Target, a DUF6488 family protein from Chitinimonas (possibly one domain of it): MKLWKQTLIGTLFALSTLAAHAHGNHGDEEPISKDGATARGNKVIEMLVDSKKLQLSWKMTSAKEISSRDTPNGPVWVVSYQNPAESDTAKRTLYIFLDDVGNYLGANHTGTL

Starting antibody Fv: VH: EVQLQESGPSLVKPSQTLSLTCSVTGDFSRRRAWSWIRKFPGNKLEYMGYITKKKDGGYHPSLKSRISITRDTSKNQHYLQLSSVTTEDTATYYCANGNRGYWGEGTLVTVSA VL: DIVLTQSPATLSVTPGDSVSLSCRASQSVVVLLHWYQQKSHESPRLLIKYIMRLLSGIPSRFSGSGSGTDFTLSINSVETEDFGMYFCQQSLLPGNTFGGGTKLEIK

Folding the sequences together gives this model.
Amino acid sequence: MKLWKQTLIGTLFALSTLAAHAHGNHGDEEPISKDGATARGNKVIEMLVDSKKLQLSWKMTSAKEISSRDTPNGPVWVVSYQNPAESDTAKRTLYIFLDDVGNYLGANHTGTL
Amino acid sequence: EVQLQESGPSLVKPSQTLSLTCSVTGDFSRRRAWSWIRKFPGNKLEYMGYITKKKDGGYHPSLKSRISITRDTSKNQHYLQLSSVTTEDTATYYCANGNRGYWGEGTLVTVSA
Amino acid sequence: DIVLTQSPATLSVTPGDSVSLSCRASQSVVVLLHWYQQKSHESPRLLIKYIMRLLSGIPSRFSGSGSGTDFTLSINSVETEDFGMYFCQQSLLPGNTFGGGTKLEIK
């Protein structure tokens, strides 16, 4: 049985990005580090719980796996979280997608964007 | 500064293979994906495909049987091959990096008997 | 394939006008929608990634908005250098697609 979590609204997080205001005239913008991506993923978890998109138990989770995926539009960070409190195995893993500078792109339970 | 330049023949006969080269200057190591796009007469753009530093890639489904995108890291070059061309393949061909939106100047390729 | 429909096909305006260009997707592209400008005799230039992320060096009079299937590129107070073609692009599926374009021209 497949359960698709609707991709969460990424535009709210993108409105708060500082990337548009920094270093525009110096050529390429530097991607955030793996540690930076983890910190941004944790903040996205808080945002999703606070907006009632996720249960409170997700605030107690920590990033399990952090990877970078190359795309034609730049690298995408994929940060995964596991929540043992979810009884449905299909909903125990959450994948958070960030652009190269840490803007939230979306989240789902499949890891496919 | 990253610069892209397309090169290859401007005239190709039907049934032949169109071969184009994209030469990249500047900070090649920061660019992780390279795309080929073409613009038909009438201003229609078609995304043809891409290749990543990790050798992942994807092709437009309509071209999948005829297209090959490859790279030569030692020469900072990427290559497009499109087999069995017809007059409908007449277009301006661009190589591009979608992360920063750098496109080459484009090269017009005419397919004509 | 995801079809992107841009409207209007042509916008004729006077410098100083504010305009909105529409891009509608045949199915949700989430936030994976990008905007390009192509001036006459130039290569396309990326303006906006992921609906609203303005690229470095692009004037702040450009902005993007929308969600899911309906997206807008706005230009506040058009300048003479803004005339040209504007394309939206989606990158959700392996077969990325472009819209048909909107021509912004001087009236």

The site centers on the target's T71–G74 loop and the strand residue D70 just before it. It extends across acidic D99 and D100 to hydrophobic V101 and L105. Antibody residues carry H: for the heavy chain or L: for the light chain, numbered sequentially along each, and target residues have no prefix.

Every structure and outcome here is computed, and nothing has been measured. Each design mutates the best one so far, called the working design, and is compared with it.

Q: What happens with G to L at position H:98, in CDR-H3?

A: It is computed to be strongly unfavorable. Glycine's backbone hydrogen-bonds to that of P72, whereas leucine only rests against P72 and N73. The antibody shifts, forming hydrogen bonds elsewhere but losing the H:R32 salt bridge to D70 and the L:K49 bond to N73. A side chain here probably obstructs the loop's close approach.

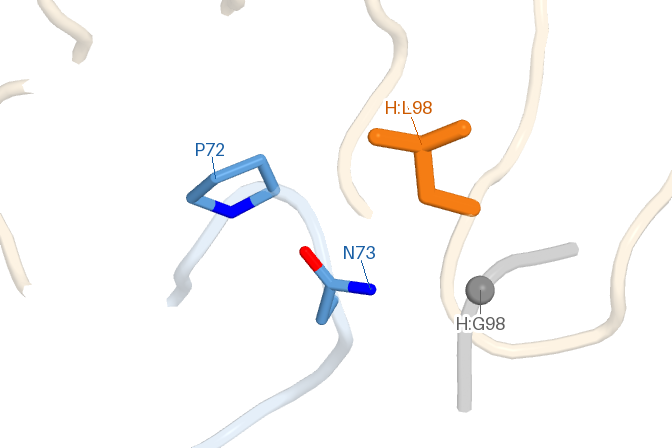
G to L at H:98 beside P72 and N73, with the old side chain gray, the new one orange and target residues blue. Each close-up shows one of several predicted models, with close polar atoms joined by dashes; a bond that most other predictions lack is treated as absent in the text.

Q: What about S to R at position H:35, in CDR-H1?

A: The design badly underperforms in silico. Serine just grazes P72, and with arginine the model cannot place the antibody reliably. There may be too little room for a long side chain.

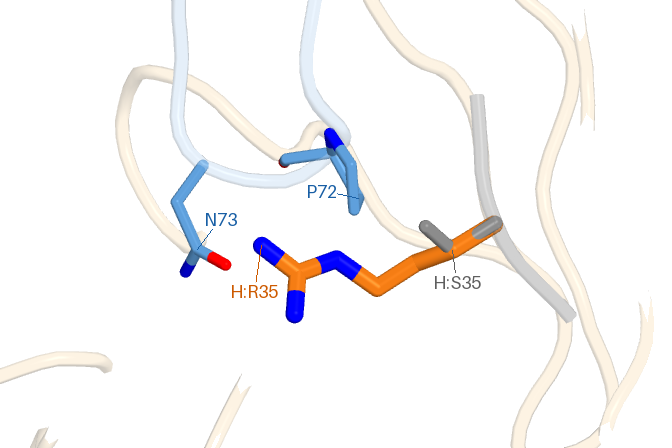
S to R at H:35, overlaid on the earlier pose near P72 and N73.

Q: How does N to R at position H:99, in CDR-H3, fare?

A: It is much less likely to bind, by the model. Asparagine lies against G74, while the mutant has no dependable docked arrangement. Arginine might seem suited to the acidic residues nearby, and the contacts do not explain the result.

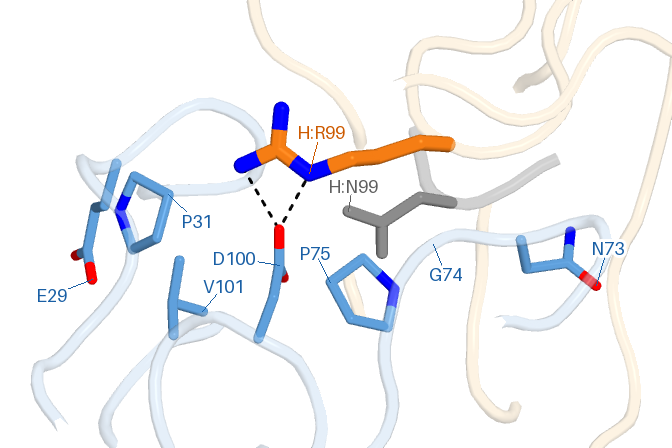
N to R at H:99, with G74, P75 and D100 among the surrounding residues.

Q: And S to H at position H:35?

A: This is predicted to destabilize the complex severely. Serine's faint contact with P72 again gives way to an uncertain pose. Histidine and arginine differ in shape and charge but are both larger than serine, which suggests a size limit.

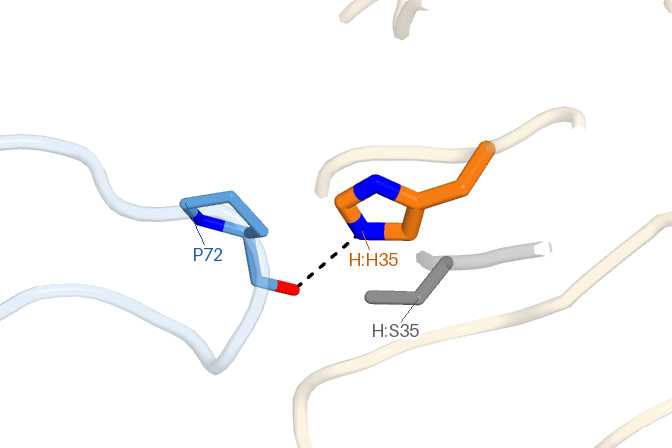
S to H at H:35, next to P72.

Q: What does V to A at position L:31, in CDR-L1, do?

A: It outperforms the start in silico and becomes the working design. Alanine keeps valine's contact with L105 and adds F13. As the pose adjusts, L:L92 meets L113 and L:S56 hydrogen-bonds to D28, although H:R100 loses its bond to G27. The smaller side chain may let the light chain settle more snugly.

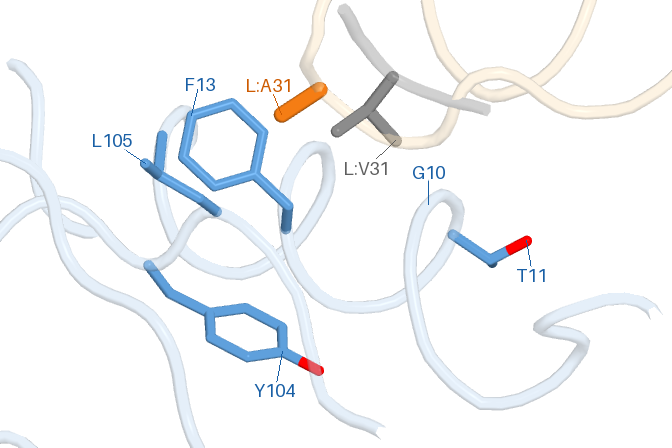
V to A at L:31, near F13, Y104 and L105.

Q: Where does S to W at position L:91, in CDR-L3, lead?

A: The mutation is computed to be highly unfavorable. Serine hydrogen-bonds to N73, but tryptophan leaves the model unsure how the proteins meet. Its large ring probably takes up space the target loop needs.

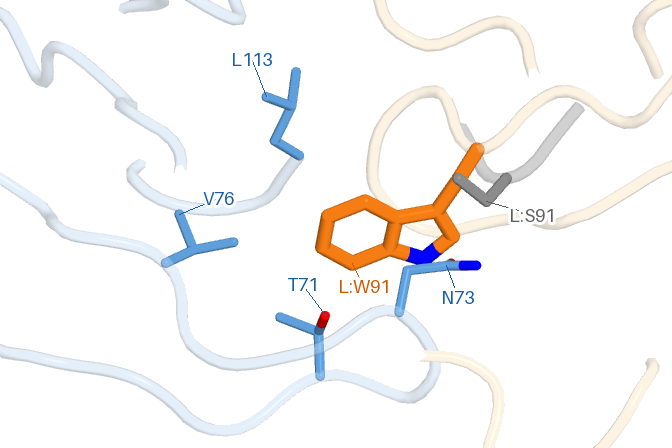
S to W at L:91, overlaid on the earlier pose near T71, N73, V76 and L113.

Q: What comes of Y to F at position H:50, in CDR-H2?

A: The design is less likely to bind, by the model. Phenylalanine preserves the contact with P72 and adds T71, and L:Y50 gains a bond to the N73 backbone, but H:R32 no longer nestles against D70. Tyrosine's hydroxyl has no evident hydrogen bond to the target, so its advantage may be indirect.

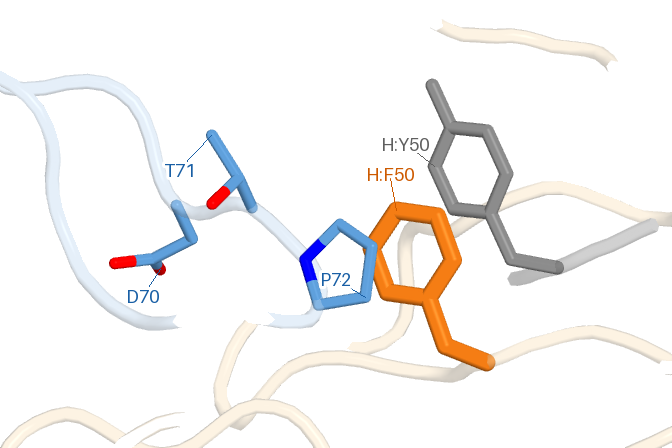
Y to F at H:50, beside D70, T71 and P72.

Q: How about N to Y at position H:99?

A: The computed effect is about neutral, so asparagine stays. In the working design it touches N73 and G74 and bonds to P72 backbone to backbone. Tyrosine keeps all this, reaches P75 and hydrogen-bonds to D100, yet the extra contacts bring no clear gain. Since a large ring fits, size alone is unlikely to explain arginine's result here.

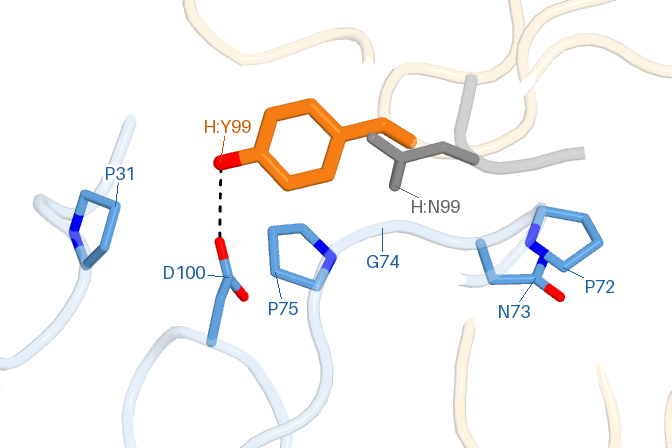
N to Y at H:99, alongside P72 through P75 and D100.

Q: What is the effect of H to S at position L:34, in CDR-L1?

A: It is predicted to destabilize the complex greatly. Histidine sits against N73, which serine can hardly reach, and the shifted pose loses the bond from L:S56 to D28. The ring likely forms a supporting wall for N73.

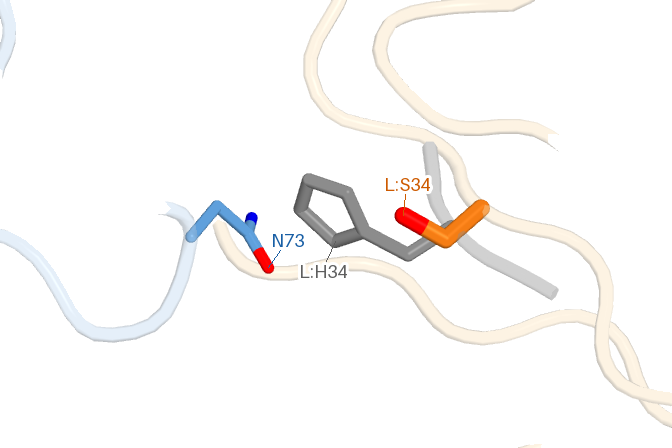
H to S at L:34, next to N73.

Q: What follows from R to G at position L:53, in CDR-L2?

A: The design underperforms in silico by a wide margin. Arginine forms salt bridges with D99 and D100 and leans on V101. Glycine offers neither charge nor reach, and no reliable pose emerges, suggesting that arginine anchors the antibody to this acidic patch.

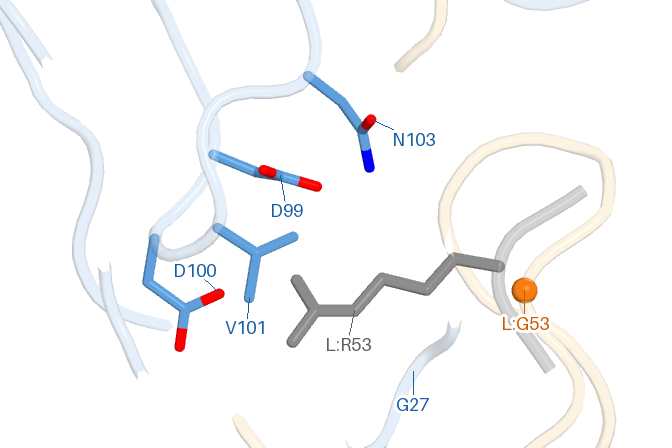
R to G at L:53, overlaid on the earlier pose near D99, D100 and V101.

Q: How does V to L at position L:30, in CDR-L1, turn out?

A: It is predicted to stabilize the complex and is carried forward. Valine contacts I9, whereas leucine only brushes L105 and L113. In the new pose, L:A31 makes a backbone-to-backbone hydrogen bond with L105, while L:S56 lets go of D28. The benefit may come from aligning the CDR with the target strand more than from leucine's own contacts.

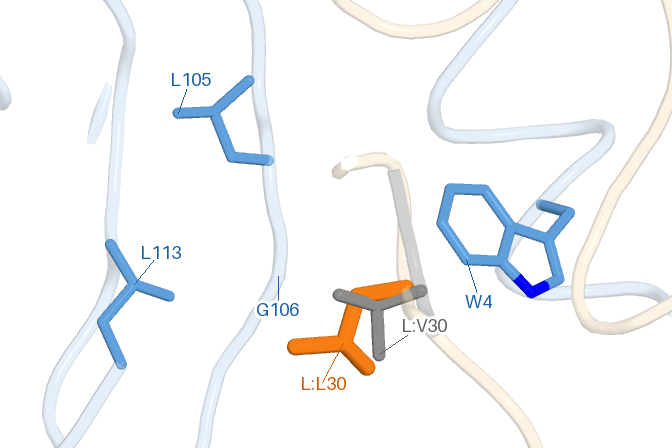
V to L at L:30, with the earlier binder overlaid on the new pose near L105, G106 and L113.

Q: What happens with A to L at position H:33, in CDR-H1?

A: It is computed to be unfavorable. Alanine skims T71 and P72, and leucine presses against both and D70. However, H:R32 loses contact with P75, and H:T52 with D70. The added bulk seems to displace its neighbors.

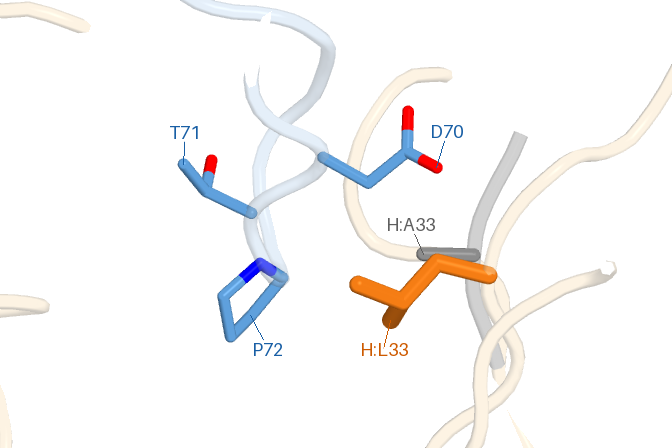
A to L at H:33, facing D70, T71 and P72.

Q: And Y to R at position L:50, in CDR-L2?

A: By the model, binding becomes far less likely. Tyrosine lies across D99 and L105. Arginine gains a salt bridge to D99 and touches N103, but gives up L105. As the antibody moves, H:G98 and H:N99 lose their backbone bonds to P72, and L:L32 leaves L113. The charge pair apparently cannot make up for the disturbed fit.

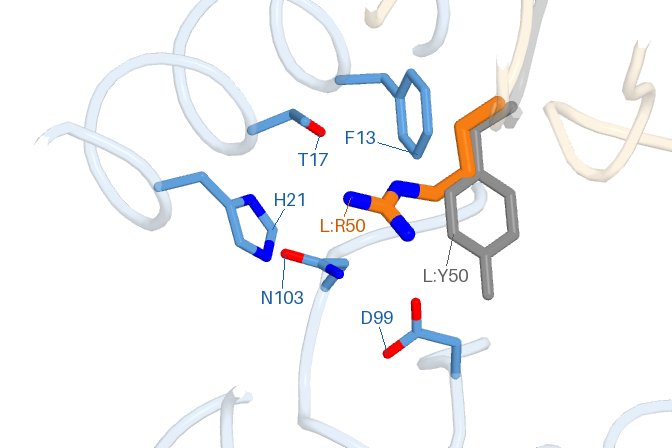
Y to R at L:50, with the earlier binder overlaid on the new pose near D99 and N103.

Q: What does S to G at position L:91 do?

A: The mutant outperforms the working design in silico and replaces it. By now serine is only in marginal contact with N73, and glycine makes no persistent target contact. Instead, L:H34 and the H:G98 backbone gain hydrogen bonds to N73, while the L:L93 side chain trades L113 for T71. Removing serine plausibly gives N73 room to find other partners, consistent with tryptophan crowding it.

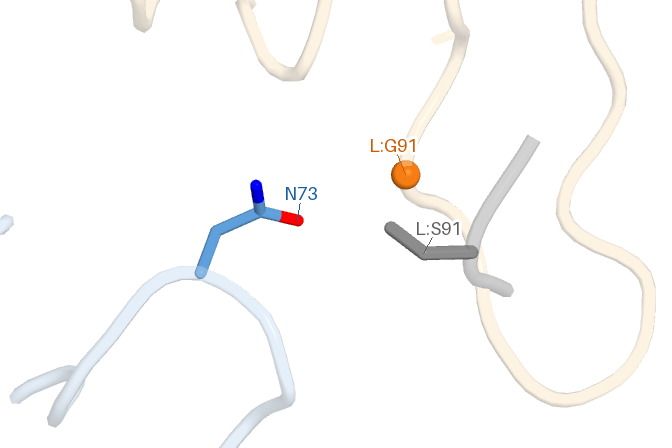
S to G at L:91, beside N73.

Q: How does L to F at position L:32, in CDR-L1, compare?

A: It performs about equally in silico, and leucine is kept. Both residues cover L105 and L113, though with phenylalanine L:L30 also reaches G106. This greasy patch appears to accept either hydrophobic shape.

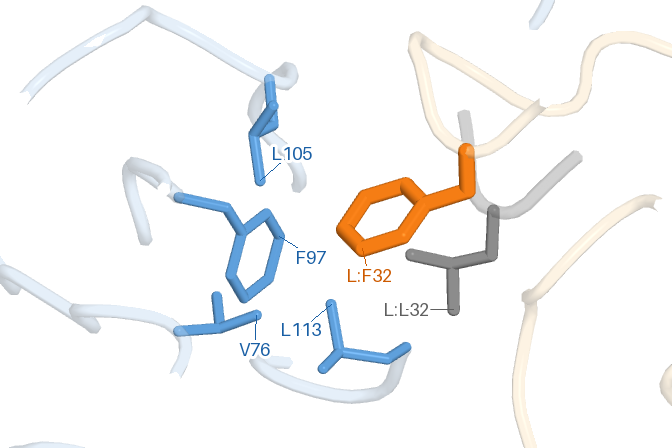
L to F at L:32, near V76, F97, L105 and L113.

Q: What about G to I at position H:58, in CDR-H2?

A: Predicted stability is essentially unchanged, so glycine remains. Neither residue engages the target consistently. The pose shifts, and H:R32 loses its salt bridge to D70 while H:Y50 and the H:K53 backbone gain hydrogen bonds to that residue. These changes may roughly cancel.

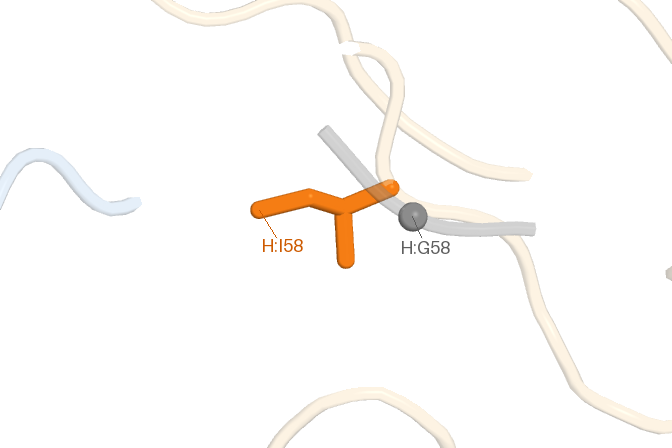
G to I at H:58, with no target residue close enough to show.

Q: How does A to L at position H:33 fare with glycine now at L:91?

A: It again underperforms in silico and is dropped. Leucine turns alanine's light touch on T71 and P72 into fuller contact that includes D70. But H:T52 leaves D70, H:G98 loses its bond to N73, and L:L93 parts from T71. Crowding is the likely cause in both backgrounds.

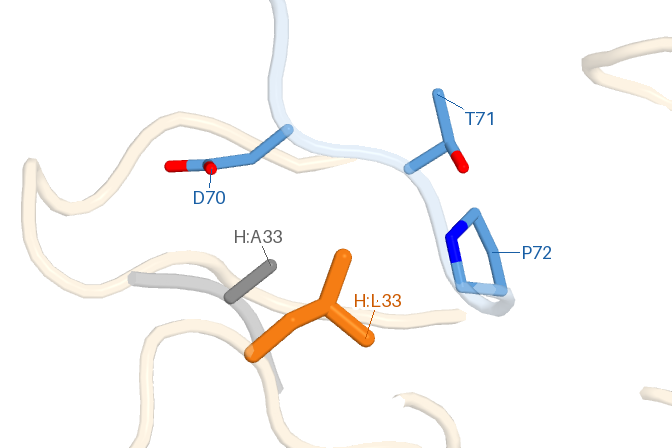
A to L at H:33 in the updated design, facing D70, T71 and P72.

The best design overall combines V to L at position L:30, V to A at position L:31 and S to G at position L:91. It has a confidently modelled interface and is computed to be far more favorable than the start.

Its sequence: VH: EVQLQESGPSLVKPSQTLSLTCSVTGDFSRRRAWSWIRKFPGNKLEYMGYITKKKDGGYHPSLKSRISITRDTSKNQHYLQLSSVTTEDTATYYCANGNRGYWGEGTLVTVSA VL: DIVLTQSPATLSVTPGDSVSLSCRASQSVLALLHWYQQKSHESPRLLIKYIMRLLSGIPSRFSGSGSGTDFTLSINSVETEDFGMYFCQQGLLPGNTFGGGTKLEIK

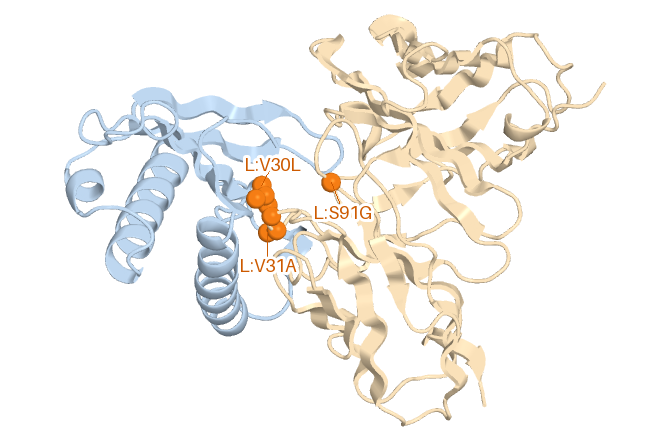
The final complex, with the target pale blue, the antibody pale orange and the side chains that differ from the start as orange spheres.

So what does this target want? Above all, the predictions favor a close, uncrowded fit around P72 and N73. Aromatic H:Y47 and H:Y50 meet the proline, with tyrosine preferred over phenylalanine at H:50. The backbones of H:G98 and H:N99 bond to the loop, and L:H34 and L:K49 hydrogen-bond to N73. Small residues are favored at H:33, H:35, H:98 and L:91.

Around that loop, the model favors arginine at L:53 for D99 and D100, and aromatic L:Y50 spanning D99 and L105. H:R32 pairs with D70, though other bonds may substitute. Along L105 and L113, the preference is for leucine at L:30, a small alanine at L:31 whose backbone bonds to the strand, and leucine or phenylalanine at L:32.

The predictions argue against adding bulk in the tight spots around the loop, trimming L:H34 or L:R53, and placing arginine at H:99 or L:50 merely because acidic residues are near. A new contact is worth little if it pushes the neighboring residues out of place.